A tyrosine on a helix, with a leucine one turn away and a phenylalanine on another helix, forms a nonpolar patch bordered by glutamates. This site belongs to the N-terminal DNA-binding domain of an iron-dependent repressor from Eggerthellaceae, and the binder is an antibody Fv.

Target sequence: MRRALAEHAEDMLRYMLDNSDDVRRIVVGRKKLVRDLQMNPTTVSVVLGYLKELGLVEVNGRYAENGAQLENGYTVTEAGCEFVAESPKARR

Starting design: VH: EVQLVQSGAEVKKPGSSVKVSCKASGGSLRLAIISWVRQAPGQGLEWMGAIVFHRGKPNYAQKFQGRVTITADESTSTAYMELSSLRSEDTAVYYCARIRLGIEALLYWGQGTLVTVSS VL: NFMLTQPHSVSESPGKTVTISCTRSSGDDIDDIFQWYQQRPGSAPTTVIYEDGNYQSGVPDRFSGSIDSSSNSASLTISGLKTEDEADYYCQSHDYLLRTTVFGGGTKLTVL

All structures here are predicted, and every change in binding is a computer's assessment of them, not a measurement. Numbering is sequential along each chain. Binder residues are labelled VH or VL, and unlabelled residues are the target's. Each round modifies the template, the best design so far.

## Round 1: VH L101T + VL R99K

VH Leu101, in CDR-H3, rests against Leu54 and Phe83, while VL Arg99, in CDR-L3, lies against Glu53. The pair probably leaves the binder holding the target less tightly, by prediction, so the template stays.

The variant cannot be placed on the target with confidence. Threonine is shorter and more polar than leucine and may cover the nonpolar patch poorly, though the lysine could also contribute.

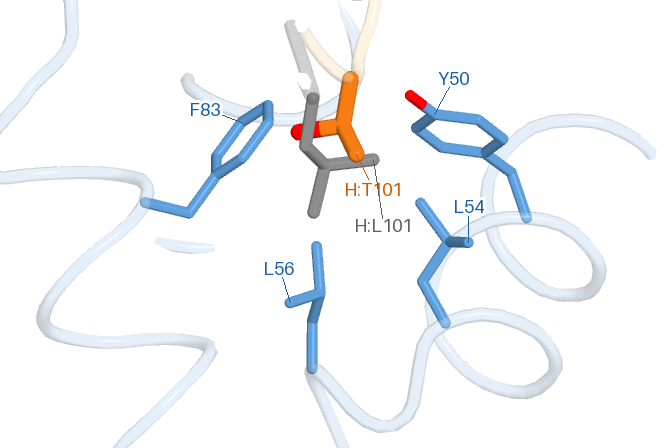
VH L101T near Tyr50, Leu54, Leu56 and Phe83, with the old side chain gray, the new one orange and target residues blue. Each close-up shows one of several predicted models, with close polar atoms joined by dashes; only those that persist from model to model count as bonds in the text.

## Round 2: VH H54Y + VL L97F

VH His54, in CDR-H2, hydrogen-bonds to the Leu54 backbone and touches Gly55. VL Leu97 only grazes Val46. Introduced together, the substitutions are a predicted setback for binding and are dropped.

No reliable binding geometry emerges. Both side chains grow, so crowding is one possible cause, and loss of the histidine's hydrogen bond is another.

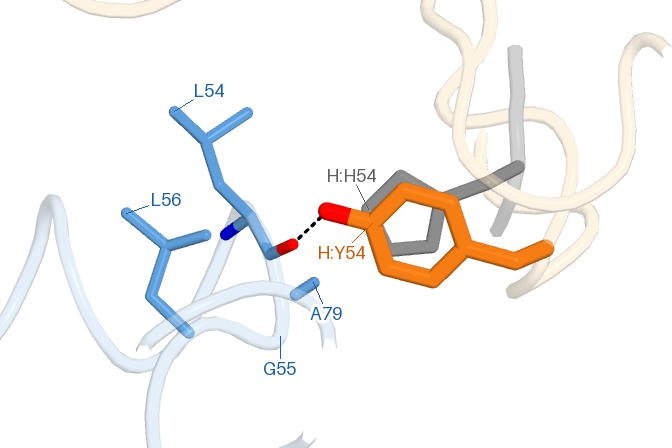
VH H54Y beside Leu54, Gly55, Leu56 and Ala79.

## Round 3: VH G102P + VL I33T

VH Gly102 makes only glancing contact with Ala6 and Tyr50, and VL Ile33, in CDR-L1, sits against Ala4. On evaluation, this binder is predicted to bind more strongly than the template, and replaces it.

VH Pro102 meets Phe83, Glu86 and Ser87, VL Thr33 keeps the Ala4 contact, and VH Glu104 settles against Tyr50. Proline plausibly adds contact surface while stiffening the loop, but its share cannot be separated from the threonine's.

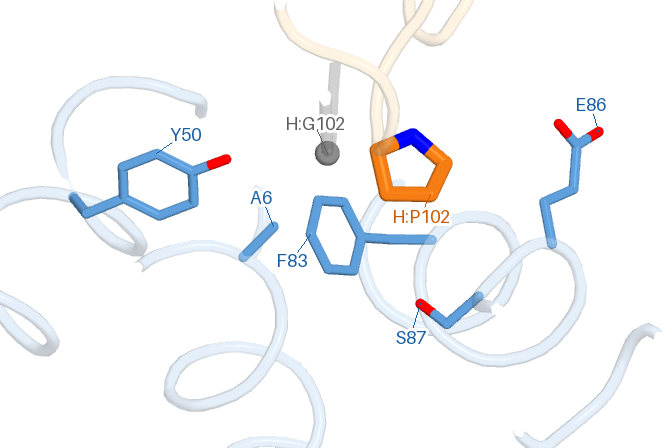
VH G102P with Ala6, Tyr50, Phe83, Glu86 and Ser87.

## Round 4: VH I33M + VH E104L

VH Ile33, in CDR-H1, brushes Leu54. VH Glu104 both touches Tyr50 and hydrogen-bonds to it. In this variant, interaction with the target is expected to be strongly disfavoured, and neither substitution is kept.

The modelled complex is too uncertain to show new contacts. Leucine's side chain cannot accept a hydrogen bond from the tyrosine, which may explain the loss, although the methionine is not tested alone.

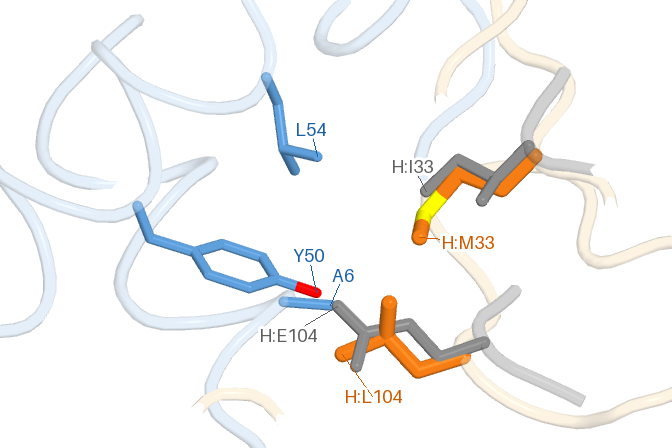
VH I33M + VH E104L around Ala6, Tyr50 and Leu54.

## Round 5: VH P102V + VL Y96F

VH Pro102 lies against Phe83, Glu86 and Ser87, and VL Tyr96, in CDR-L3, against Leu5 and Tyr50. Modelling suggests that the binder loses much of its affinity, so the template stands.

There is no dependable structure to inspect. Valine lacks proline's backbone constraint and phenylalanine lacks tyrosine's hydroxyl, and either modest difference could matter.

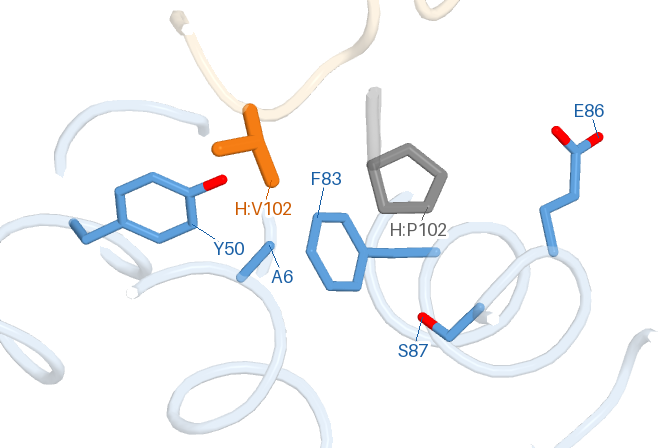
VH P102V, laid onto the earlier design's pose, with Ala6, Tyr50, Phe83, Glu86 and Ser87.

## Round 6: VH L31R + VL D31R

VH Leu31, in CDR-H1, nestles among Ala79, Glu82 and Phe83, while VL Asp31 touches Ala4. The two arginines probably leave binding far weaker, as computed, and are discarded.

The binder's placement becomes uncertain. Despite the acidic neighbours, VH position 31 may need a nonpolar side chain against Phe83. The VL charge reversal could also be unwelcome near the arginines at the target's N-terminus.

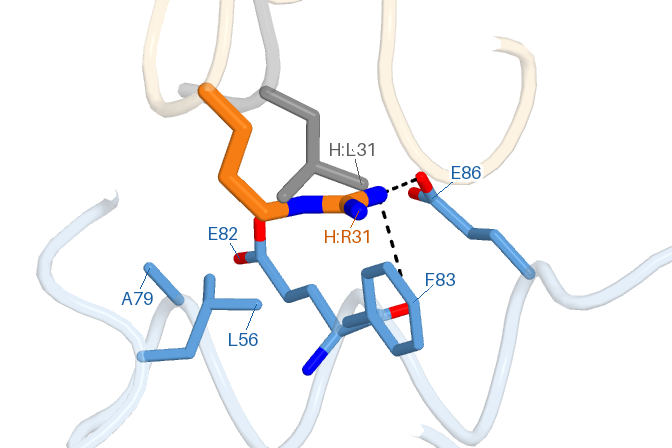
VH L31R among Leu56, Ala79, Glu82, Phe83 and Glu86.

## Round 7: VH R30K + VH R100H

VH Arg30 forms salt bridges with Glu78 and Glu82 and leans on Ala79. VH Arg100, in CDR-H3, has no steady partner. In this binder, the pair is a neutral change for predicted binding and is not adopted.

VH Lys30 keeps both salt bridges and VH His100 hydrogen-bonds to Glu86, while the VH position 30 contact with Ala79 and the VL Asp31 contact with Ala4 lapse. Small gains and losses may cancel.

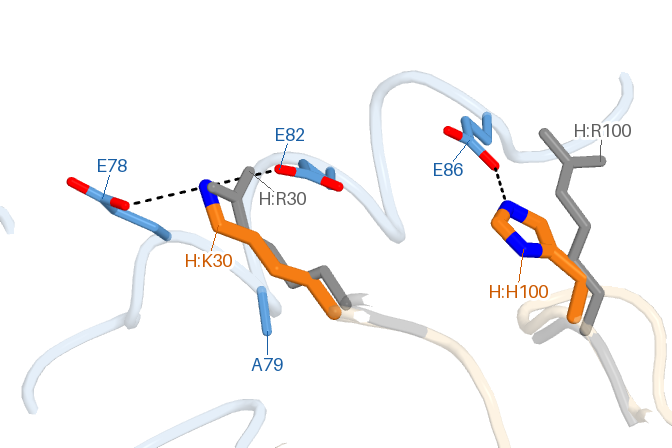
VH R30K + VH R100H facing Glu78, Ala79, Glu82 and Glu86.

## Round 8: VH K57R + VL D29E

Both original residues form salt bridges, VH Lys57 with Glu53 and VL Asp29 with Arg2. Once evaluated, the variant is predicted to bind about as strongly as the template, which remains in place.

VH Arg57 preserves its bridge, but VL Glu29 finds no lasting partner and VH His54 leaves Gly55. This suggests that the Arg2 bridge contributes little, as is common for exposed ion pairs.

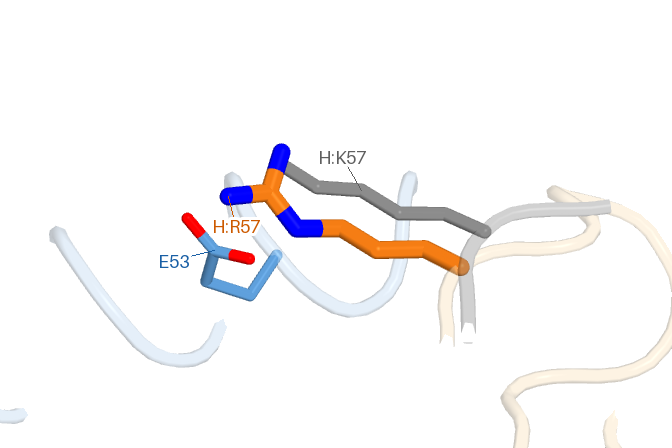
VH K57R opposite Glu53.

## Round 9: VH S28Q + VH R30K

In CDR-H1, VH Ser28 skims Glu82, and VH Arg30 pairs with both Glu78 and Glu82. With these substitutions, the interaction is expected to be disfavoured, so they are set aside.

VH Gln28 gains no real contact, and VH Lys30 now bridges only to Glu82. VH Arg100 also sits near the like-charged Arg91, and VH His54 loses touch with Gly55. Since the same lysine appears in a neutral pair in round 7, the glutamine or the combination may be responsible.

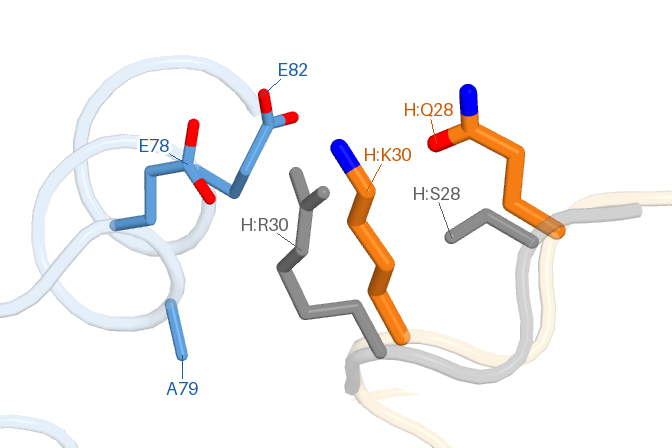
VH S28Q + VH R30K beside Glu78, Ala79 and Glu82.

## Round 10: VH R30L + VH L101Q

VH Arg30 engages Glu78, Ala79 and Glu82, and VH Leu101 covers Leu54 and Phe83. Modelling indicates a large loss of affinity, and the template is unchanged.

No trustworthy complex results. As in round 1, a polar residue at VH position 101 may suit the nonpolar patch badly, though this round alone cannot exclude the removed salt bridges as the cause.

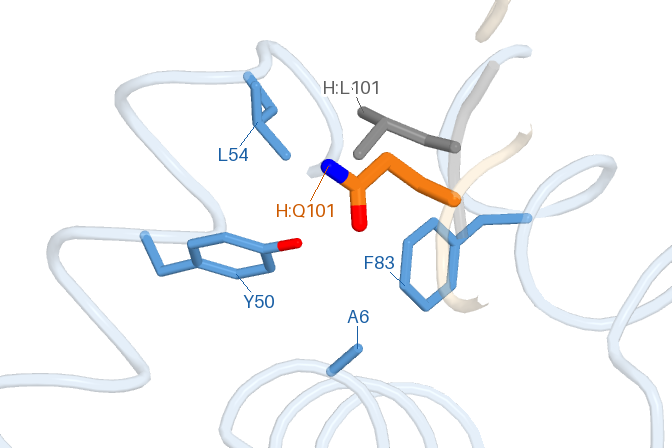
VH L101Q with Ala6, Tyr50, Leu54 and Phe83.

## Round 11: VH V52I + VL R99F

VH Val52, in CDR-H2, touches Leu54. VL Arg99 lies along Glu53 and hydrogen-bonds to the Gly49 backbone. The prediction is that this pair probably tightens binding, and the variant becomes the template.

VH Ile52 stays on Leu54, and VL Phe99 contacts Tyr50 as well as Glu53. VH Arg55 gains a hydrogen bond to the Glu53 backbone, while VH Glu104 and VL Asp31 lose their packing against Tyr50 and Ala4, respectively. Either substitution, or both, may help by covering more nonpolar surface on this helix.

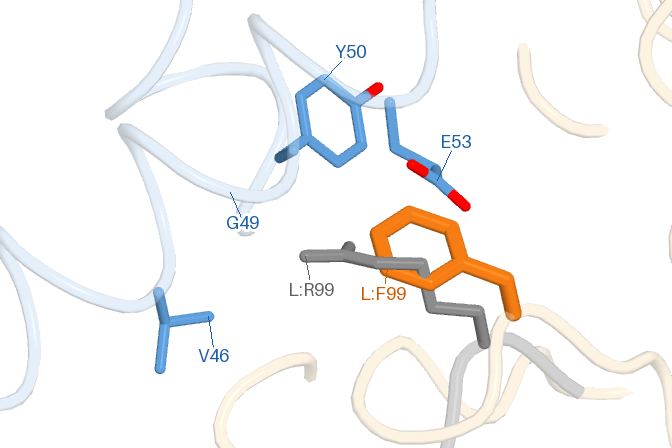
VL R99F alongside Val46, Gly49, Tyr50 and Glu53.

## Round 12: VH L31Q + VH R100Y

VH Leu31 contacts Ala79, Glu82 and Phe83, and in this template VH Arg100 forms salt bridges with Glu82 and Glu86. Introduced here, the pair is a major setback for computed binding and is rejected.

The new contacts cannot be established. The result echoes round 6, where VH Leu31 also gives way to a polar residue, but losing the arginine's charge may count too.

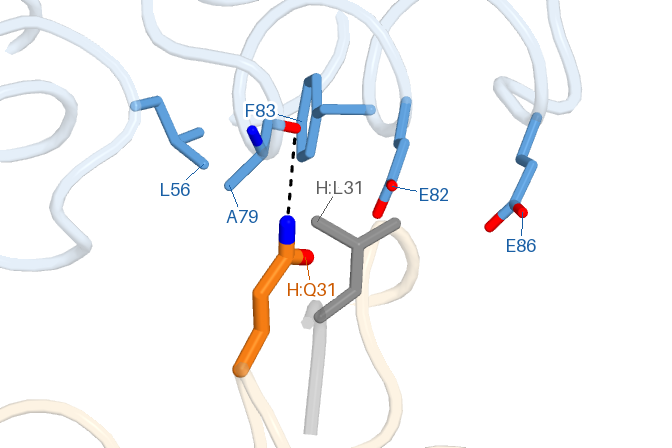
VH L31Q near Leu56, Ala79, Glu82, Phe83 and Glu86.

## Round 13: VH R55K + VH L101V

VH Arg55, in CDR-H2, hydrogen-bonds to the backbone of Lys52 and Glu53 and touches Glu53 and Gly55. VH Leu101 rests on Leu54 and Phe83. Evaluation predicts that this binder binds far more weakly than the template, which is retained.

VH Lys55 keeps the hydrogen bonds and VH Val101 keeps both partners, although the lysine no longer lies against Glu53 and VH Pro102 slips off Glu86 and Ser87. The shorter, branched valine may shift CDR-H3, but the contacts do not fully explain so large a loss.

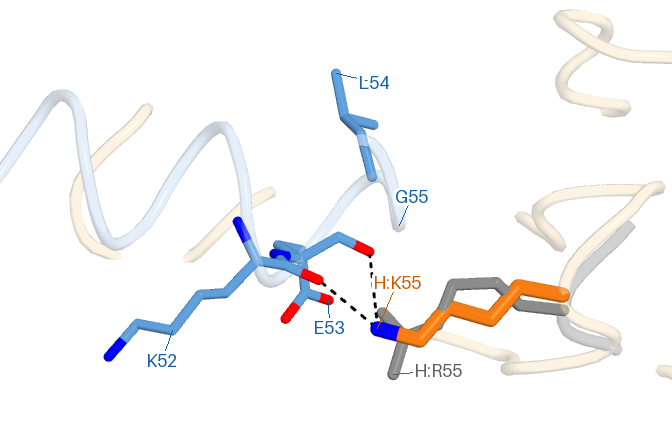
VH R55K beside Lys52, Glu53, Leu54 and Gly55.

## Round 14: VH R30L + VH R55L

VH Arg30 bridges to Glu78 and Glu82 and touches Ala79, while VH Arg55 bonds to the backbone of Lys52 and Glu53. In the double leucine variant, interaction is expected to be favoured, making it the new template.

VH Leu30 lies against Glu78, Ala79 and Glu82. VH Leu55 hardly reaches the target, and VH His54 loses its hold on Leu54 and Gly55, so the contacts alone do not explain the gain. One possibility is that the arginines' bonds poorly repay the cost of shedding water and losing mobility. The presence of VH R30L here also points to VH L101Q as the likelier problem in round 10.

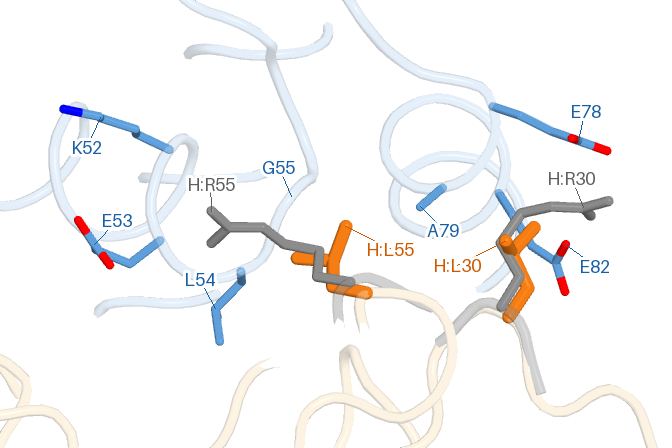
VH R30L + VH R55L with Lys52 through Gly55, Glu78, Ala79 and Glu82.

## Round 15: VL D29F + VL E51M

Neither VL Asp29, in CDR-L1, nor VL Glu51, in CDR-L2, has a stable target contact in this template. Modelling suggests that the binder retains about the same affinity, and the pair is not carried forward.

VL Phe29 hydrogen-bonds to Arg2 through its own backbone, and VL Met51 stays unengaged. Arg2 also gains a salt bridge and a backbone hydrogen bond with VL Asp32, but lies near the like-charged VL Arg24. As in round 8, rearranging this edge appears to matter little.

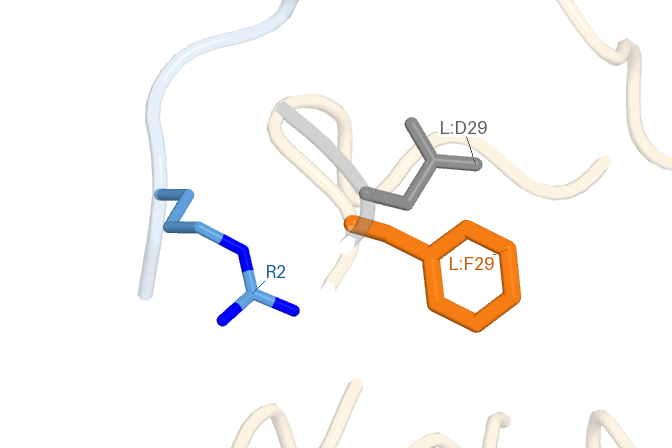
VL D29F next to Arg2.

## The resulting design

The best design comes from round 14 and carries VH R30L + V52I + R55L + G102P and VL I33T + R99F. It is predicted to bind far better than the starting design, with moderate confidence in its modelled interface.

Final design: VH: EVQLVQSGAEVKKPGSSVKVSCKASGGSLLLAIISWVRQAPGQGLEWMGAIIFHLGKPNYAQKFQGRVTITADESTSTAYMELSSLRSEDTAVYYCARIRLPIEALLYWGQGTLVTVSS VL: NFMLTQPHSVSESPGKTVTISCTRSSGDDIDDTFQWYQQRPGSAPTTVIYEDGNYQSGVPDRFSGSIDSSSNSASLTISGLKTEDEADYYCQSHDYLLFTTVFGGGTKLTVL

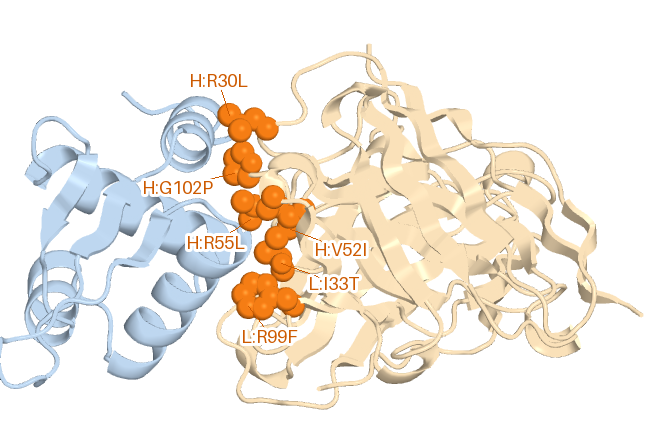
The whole final complex, with the target pale blue, the binder pale orange and side chains that differ from the start as orange spheres.

## What the target wants

The predictions favour nonpolar coverage of Tyr50, Leu54 and Phe83. VH Leu31, Leu101 and Pro102 surround Phe83, VH Ile52 joins VH Leu101 on Leu54, and the aromatic VL Tyr96 and Phe99 meet Tyr50. Leucines at VH positions 30 and 55 are jointly preferred to arginines, even beside glutamates.

Around this core, the favoured design keeps selected polar links: VH Glu104 to Tyr50, VH Lys57 to Glu53, VH Arg100 to Glu86, and VL Asp31 to the Leu5 backbone. VL position 29, by contrast, appears permissive.

Because substitutions come in pairs, single-position preferences remain inferences. With that caution, the predictions argue against polar or charged residues at VH position 31, polar or shorter ones at VH position 101, and giving up VH Pro102 or the hydrogen bond from VH Glu104.